Substitutions in an antibody Fv against phage tail terminator protein

Target, phage tail terminator protein: MEINNAIRKQVVADLKAGLVDETGESIIATFFNGNPRYIAVPEFEAEENDTDIPAISVSLSEGQCVEEDFEEITWRSDLTIRIYLVADNNTEQELDALGEEVRKIITKHYTANGLLGLCNRQSFGYGQDEEQPWGTLDLVFTIEYTEEV

Starting Fv, with heavy (HC) and light (LC) chains each numbered sequentially: VH: DVQLQESGPSLVKPSQTLSLTCSVTGDSVTRDYWSWIRKFPGNRLEYMGYVSSKGKTLYNPSLKSRISITRDTSKNQYYLDLNSVTTEDTATYYCANLLRNYWGQGTLVTVSA VL: DIVLTQSPATLSVTPGNSVSLSCRASQSVKNQLHWYQQKSHESPRLLIKYAALLRSGIPSRFRGRGRGTRFRLSINSVETEDFGMYFCQQFKKRLYTFGGGTKLEIK

Backbone model:
């Protein structure tokens, strides 16, 4: 859906602009539009070691039609911003610190440059996959948006 | 909690082999990468090498064939052997997992006649 | 191999003043650079991950910046507990390397 891709792109752009150091350089190595299938992590045996970490993915899910008339359809969806760090003793506290910076950008007034009519905090969750070397924090928002039929 | 503890002799004579043990508790040496780092008296740090989860090794070329890093998974330990030491090998030796930011307390090894 | 050059070698400062430490890489390490502090008789303490990511429990007066070949560690309003050695470390190549260090000492 073009509208969903436009929303993810705008959220990525806004996160890129806000998650910066004092010189304006991004503190996040990789932003994903949608959930990635693979994330490059530090690998000691590789001759040259590229990594996606720290990473953020932006995804939409659970889309529901809330209203439809002759001209427009209004969707309600879950916007998930997932933060990825390499798991260590302090992963949750460091995820929390990045989560606070994300929450300063994605506020209750956030509109994704006018694409959203609603953006409310819904839930959060920490994850650690047994097979993957990273920990995650999901920040989930309920969003509403309208497109022409 | 994960802890790393170095053990071994504090004094080694020139031309001998320096042998150190790192005992790991709270995690398994069969995972990740397990390193040795040393600090010289002038506060310079040198990365010496690692042993990986698959038993593979990487060594600093400056140590060439003098270094060996091995592990014993049944004891949950890994080891440093440095052959043909000289007084220039006098340093504080650390075991570490740099991916997880685990460091031992360090052990001073003096090489002297 | 990647050579990390730190400057200055020694930095004398009065507590309360701010300082900036430099680390240059001989080739690009992207964001794959860490900063450590080491006080006498202690193991290295990780301060900054991935050039700019403050380690949990590290005071916010520490800030890292940089990408590619040029990196800086800033300490705003230096406190007496901040004196010691500071090292940068790259993990872009499989042979990790450390910078030569900067000694932060009381003026």
């Amino acid at each position: 859906m073009e509208i969903n891709n436009a929303i993810r792109k705008q959220v990525v752009a806004d996160l890129k602009a806000g998650l910066v150091d004092e010189t304006g350089e991004s503190i996040i190595a990789t932003f994903f539009n949608g959930n990635p299938r693979y994330i490059a992590v530090p690998e000691f045996e590789a001759e040259e070691n590229d990594t996606d970490i720290p990473a953020i993915s932006v995804s939409l899910s659970e889309g529901q039609c809330v209203e439809e008339d002759f001209e427009e359809i209004t969707w309600r969806s879950d916007l998930t911003i997932r933060i990825y760090l390499v798991a260590d003793n302090n992963t949750e506290q460091e995820l929390d610190a990045l989560g606070e910076e994300v929450r300063k950008i994605i506020t209750k007034h956030y509109t994704a440059n006018g694409l959203l009519g609603l953006c409310n905090r819904q839930s959060f969750g920490y994850g650690q996959d047994e097979e993957q070397p990273w920990g995650t924090l999901d920040l989930v928002f309920t969003i509403e948006y309208t497109e022409e039929v | 909690d994960v802890q790393l503890q170095e053990s071994g002799p504090s004094l080694v004579k020139p031309s001998q082999t320096l042998s150190l043990t790192c005992s790991v508790t709270g995690d398994s040496v069969t995972r990740d990468y397990w390193s040795w780092i040393r600090k010289f008296p002038g506060n310079r740090l040198e990365y010496m090498g690692y042993v990986s989860s698959k038993g593979k090794t990487l060594y600093n070329p400056s140590l060439k064939s003098r270094i060996s890093i091995t592990r014993d998974t049944s004891k949950n330990q890994y080891y440093l052997d440095l052959n043909s030491v000289t007084t220039e090998d006098t340093a504080t030796y650390y075991c570490a997992n740099l991916l997880r930011n685990y460091w031992g307390q360090g052990t001073l090894v003096t090489v002297s006649a | 191999d990647i050579v990390l050059t730190q400057s200055p070698a020694t930095l004398s400062v009065t507590p309360g003043n701010s300082v900036s430490l430099s680390c240059r890489a001989s080739q690009s390490v992207k964001n794959q650079l860490h900063w450590y502090q080491q006080k006498s008789h202690e193991s290295p303490r990780l301060l900054i991950k991935y050039a700019a990511l403050l380690r949990s429990g590290i005071p916010s007066r520490f800030r890292g910046r940089g990408r590619g070949t040029r990196f800086r560690l800033s300490i705003n309003s230096v406190e007496t507990e901040d004196f010691g050695m500071y090292f940068c470390q790259q993990f872009k190549k499989r042979l990790y390397t450390f910078g030569g260090g900067t000694k932060l000492e009381i003026k």

Every structure and binding outcome here came from computation, and none was measured.

Step 1. LC Tyr50, which lay against target Ile53 and Pro54, was changed to Phe. The variant's predicted affinity decreased, and the starting design remained the current lead. The complex could not be modelled reliably, so the hydroxyl appeared to matter, but the contacts did not show why.

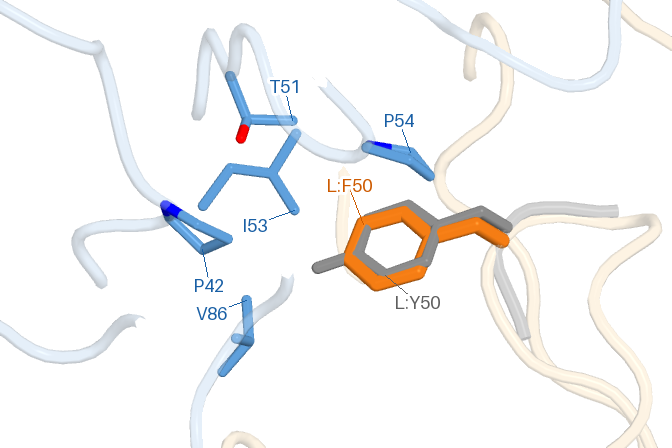
LC Tyr50 to Phe, with the old side chain in gray, the new one in orange, and target residues including Ile53 and Pro54 in blue. Dashes in these pictures mark polar contacts in a single prediction; the text counts only contacts that most of the models share.

Step 2. HC Tyr102 to Leu was paired with LC Arg94 to Glu. The tyrosine had grazed target Asn89; the arginine had touched target Ala46 and Glu47, sharing a backbone hydrogen bond with the latter. Binding was expected to stay about level, and the current lead was retained. The leucine still grazed Asn89, while the glutamate kept the arginine's contacts and added target Phe44 and Glu45. The charge reversal may have been tolerated because the hydrogen bond used only backbone atoms.

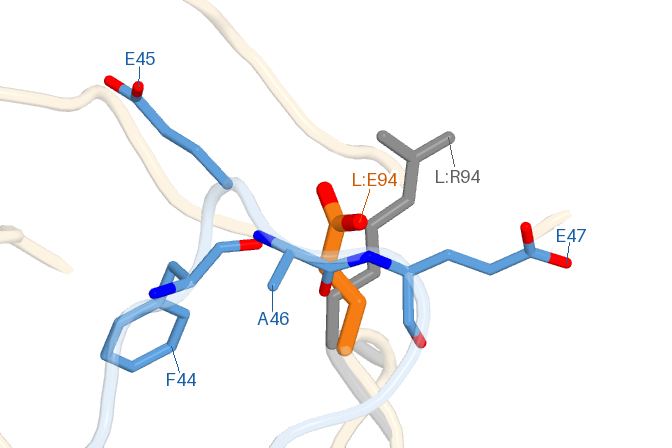
LC Arg94 to Glu, beside target Phe44, Glu45, Ala46 and Glu47.

Step 3. HC Tyr50 in CDR-H2 was changed to Ile. It had packed against target Phe44 and hydrogen-bonded to the backbone of Phe44 and Glu45. The variant showed improved predicted binding and became the current lead. Isoleucine gave up the hydrogen bonds but stayed against Phe44, which HC Leu58 now also reached. A smaller aliphatic side chain probably let the target's ring settle better.

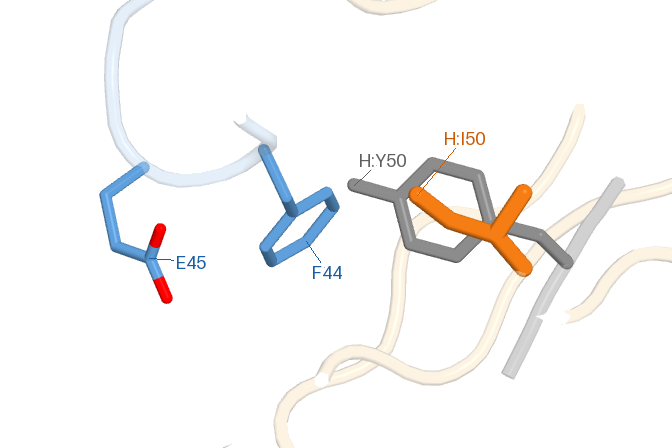
HC Tyr50 to Ile, beside target Phe44 and Glu45.

Step 4. The substitution was HC Tyr33 to Leu, in CDR-H1. The tyrosine had rested on target Glu43 and Phe44, with hydrogen bonds to Glu45 and the Phe44 backbone. The modelled hold on the target was looser, and the change was dropped. Leucine retained only the Phe44 contact. A new salt bridge from HC Lys56 to target Glu45 apparently could not make up for the missing ring and hydroxyl.

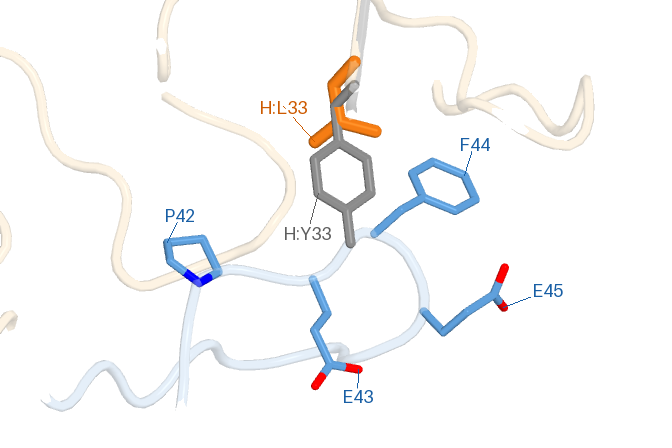
HC Tyr33 to Leu, near target Glu43, Phe44 and Glu45.

Step 5. HC Arg100 to Met was combined with LC Lys92 to Trp. The arginine had bonded to the target Ala87 backbone and touched Pro133. The lysine had formed salt bridges with target Glu48 and Asp50 and a backbone hydrogen bond with Asn49. The predicted effect on binding was strongly unfavorable, and neither was kept. No dependable structure emerged. Losing positive charge against this acidic target was a plausible cause, though the substitutions could not be separated.

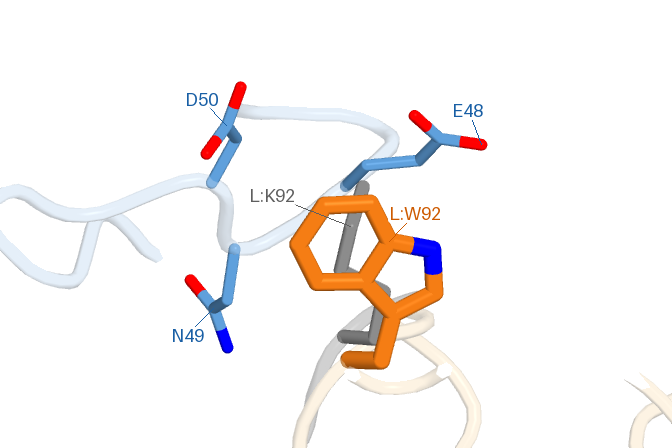
LC Lys92 to Trp, near target Glu48, Asn49 and Asp50.

Step 6. LC Tyr50 to Arg and LC Ser56 to Asp both altered CDR-L2. The tyrosine had contacted target Ile53 and Pro54; the serine had hydrogen-bonded to target Asn90 and Gln93 and, through its backbone, to Glu94. The pair gave a large predicted affinity loss and was discarded. The binder could not be placed with confidence. Arginine may have suited the nonpolar patch poorly, and Glu94 may have repelled the aspartate.

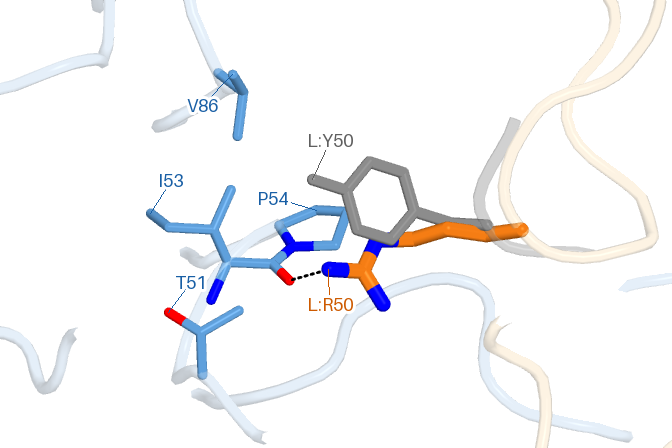
LC Tyr50 to Arg, with target Thr51, Ile53, Pro54 and Val86.

Step 7. HC Ser52 to Arg was tried with LC Ser56 to Asp. The HC serine had touched target Phe44, and the LC serine target Asn90, Gln93 and Glu94. Computed affinity decreased, leaving the current lead in place. The arginine formed a salt bridge with target Glu45, while the aspartate stayed in contact but lost the hydrogen bonds to Asn90 and Gln93. Either an acid beside Glu94 or added bulk near Phe44 could have been responsible.

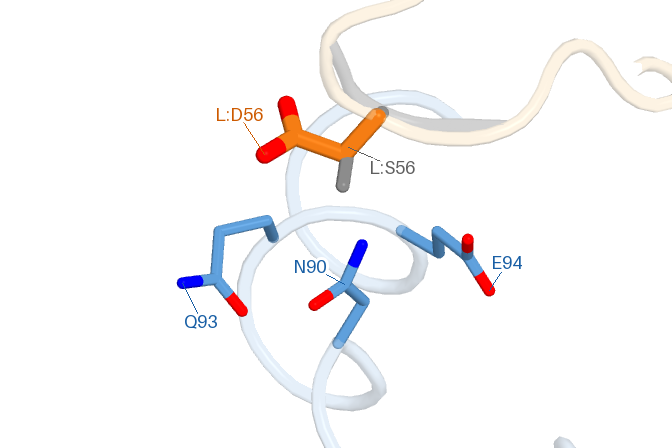
LC Ser56 to Asp, beside target Asn90, Gln93 and Glu94.

Step 8. HC Ile50 to His accompanied LC Phe91 to Tyr. The isoleucine had packed against target Phe44; the phenylalanine had touched target Pro42 and bonded through its backbone to Asn49. Binding was expected to fall far below that of the current lead, so both were dropped. With no trustworthy model of the complex, one could only infer that polar groups were unwelcome at one or both nonpolar contacts.

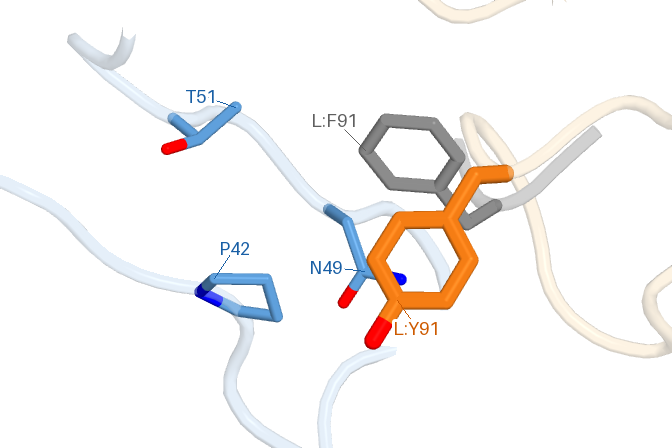
LC Phe91 to Tyr, with target Pro42, Asn49 and Thr51.

Step 9. LC Ser56 to Ala was paired with LC Tyr96 to Phe. The serine had bonded to target Asn90, Gln93 and Glu94, while the tyrosine had only brushed target Asn49. The variant showed improved modelled binding and became the current lead. Alanine packed against the serine's former partners and kept the backbone bond to Glu94. The phenylalanine met target Phe44, as did HC Leu99. Better nonpolar packing was the likely reason, though neither substitution could be credited alone.

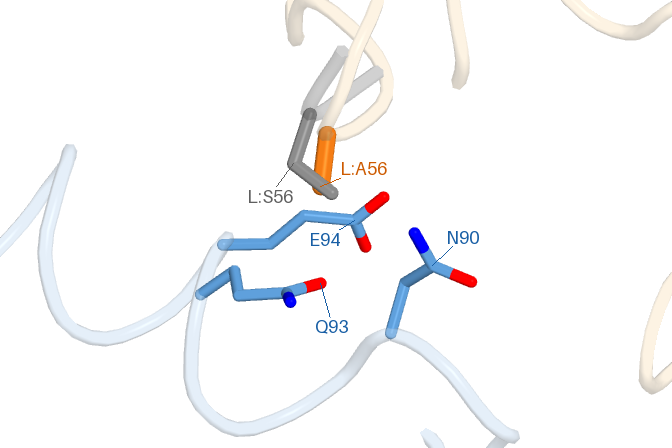
LC Ser56 to Ala, beside target Asn90, Gln93 and Glu94.

Step 10. The substitutions were LC Ala52 to Ile and LC Lys93 to Glu. The alanine had touched target Ile27, and the lysine had formed a salt bridge with target Glu48. The predicted hold was much looser, and neither was carried forward. Isoleucine still met Ile27, but glutamate lost the bridge and only skimmed target Glu47 and Asn49. LC Arg55 also lost its links to target Asp88 and Asn90. Charge repulsion probably contributed, and the larger isoleucine may have shifted CDR-L2.

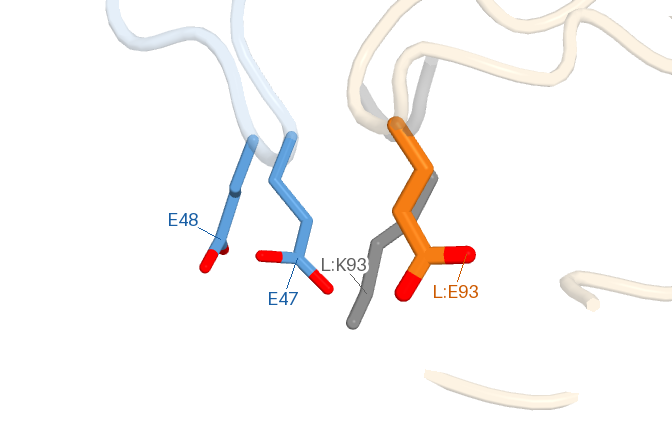
LC Lys93 to Glu, near target Glu47 and Glu48.

Step 11. HC Tyr33 to Asp was combined with LC Phe91 to Leu. The tyrosine had covered target Glu43, Phe44 and Glu45, and the phenylalanine had contacted target Pro42 and Asn49. The computed call on binding was unfavorable, and the current lead stood. Aspartate made no lasting target contact, and leucine kept only the backbone bond to Asn49. Loss of aromatic packing along this target loop offered a likely explanation.

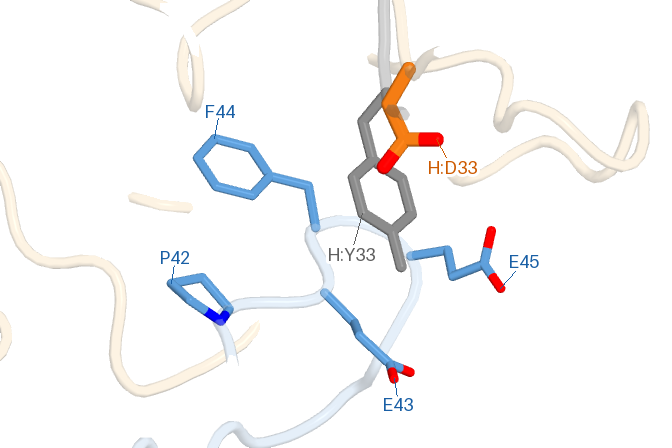
HC Tyr33 to Asp, near target Glu43, Phe44 and Glu45.

Step 12. HC Lys56 to Ile came with LC Arg55 to Lys. The HC lysine had lain against target Glu45; the arginine had formed salt bridges with target Asp88 and Glu94, and had both touched and hydrogen-bonded to Asn90. The pair gave a predicted affinity gain and became the current lead. Isoleucine scarcely reached Glu45, while the new lysine kept the bridges and hydrogen bond. LC Gln32 gained packing against target Asn49. These small differences did not clearly explain the gain.

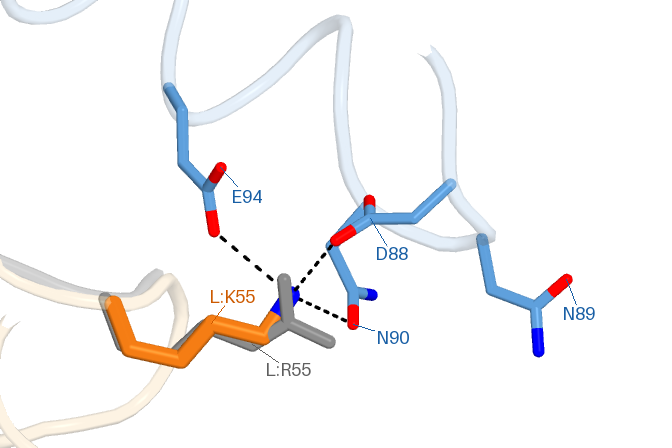
LC Arg55 to Lys, with target Asp88, Asn89, Asn90 and Glu94.

Step 13. LC Asn31 to Gln was paired with LC Lys55 to Arg. The asparagine had bonded to the target Ile53 backbone, and the lysine to target Asp88, Asn90 and Glu94. Predicted affinity decreased, and both were dropped. Glutamine kept its bond and reached target Ala29. Arginine kept the salt bridges but lost the Asn90 hydrogen bond, and LC Gln32 no longer packed against target Asn49. Either loss might have contributed.

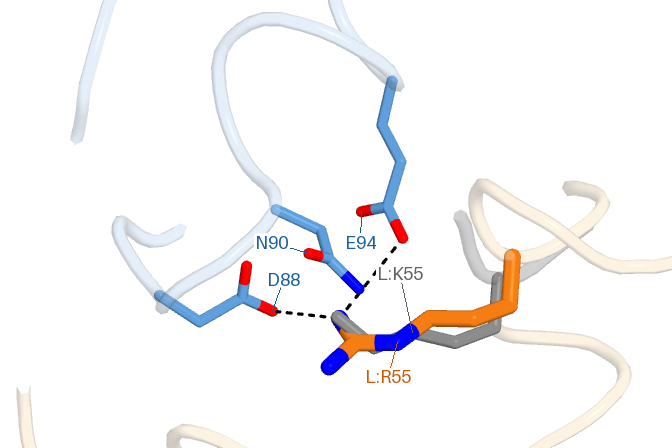
LC Lys55 to Arg, beside target Asp88, Asn90 and Glu94.

Step 14. LC Lys55 to Arg was tried with LC Phe91 to Leu. The lysine had engaged target Asp88, Asn90 and Glu94, and the phenylalanine target Pro42, Phe44 and Asn49. Binding was expected to decrease relative to the current lead, which was retained. Arginine again lacked the Asn90 hydrogen bond, and leucine again lost Pro42. This suggested that lysine and phenylalanine fitted better, although neither position was varied alone.

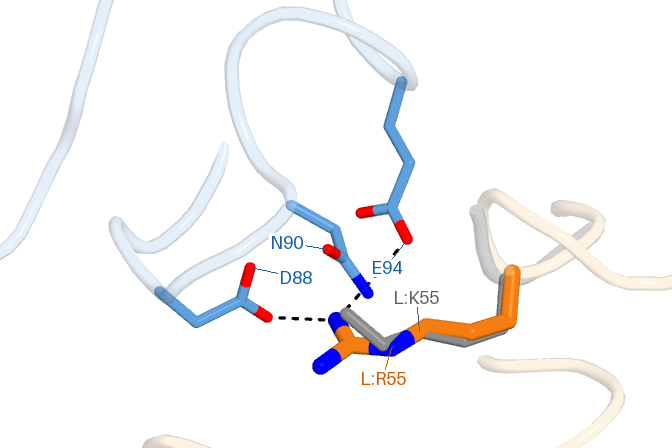
LC Lys55 to Arg, with target Asp88, Asn90 and Glu94.

The best design came from step 12 and carried HC Tyr50 to Ile, HC Lys56 to Ile, LC Arg55 to Lys, LC Ser56 to Ala and LC Tyr96 to Phe. It was predicted to bind far better than the start, with moderate confidence in its modelled interface.

Final sequence: VH: DVQLQESGPSLVKPSQTLSLTCSVTGDSVTRDYWSWIRKFPGNRLEYMGIVSSKGITLYNPSLKSRISITRDTSKNQYYLDLNSVTTEDTATYYCANLLRNYWGQGTLVTVSA VL: DIVLTQSPATLSVTPGNSVSLSCRASQSVKNQLHWYQQKSHESPRLLIKYAALLKAGIPSRFRGRGRGTRFRLSINSVETEDFGMYFCQQFKKRLFTFGGGTKLEIK

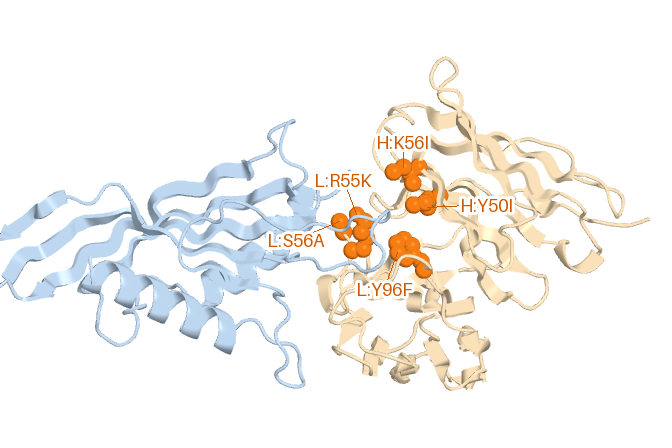
The final complex, with the target in pale blue, the binder in pale orange, and side chains that differ from the start as orange spheres.

Overall, the predictions favored a nonpolar pocket for target Pro42 and Phe44, formed by HC Tyr33, HC Ile50, HC Leu99, LC Phe91 and LC Phe96. Single substitutions gave the clearest preferences: isoleucine over tyrosine at HC 50, tyrosine over leucine at HC 33, and tyrosine over phenylalanine at LC 50, which faced target Ile53 and Pro54.

Around that pocket, they favored positive side chains facing the target's acids: LC Lys30, LC Lys92 and LC Lys93 near Glu48 and Asp50, and LC Lys49 and LC Lys55 at Asp88 and Glu94. Small, uncharged residues seemed to suit HC 52, LC 52 and LC 56. On the weaker evidence of paired substitutions, they disfavored acids at HC 33, LC 56 and LC 93, histidine at HC 50, tyrosine or leucine at LC 91, and nonpolar replacements for HC Arg100 and LC Lys92. An acid was tolerated at LC 94, where the hydrogen bond came from the backbone.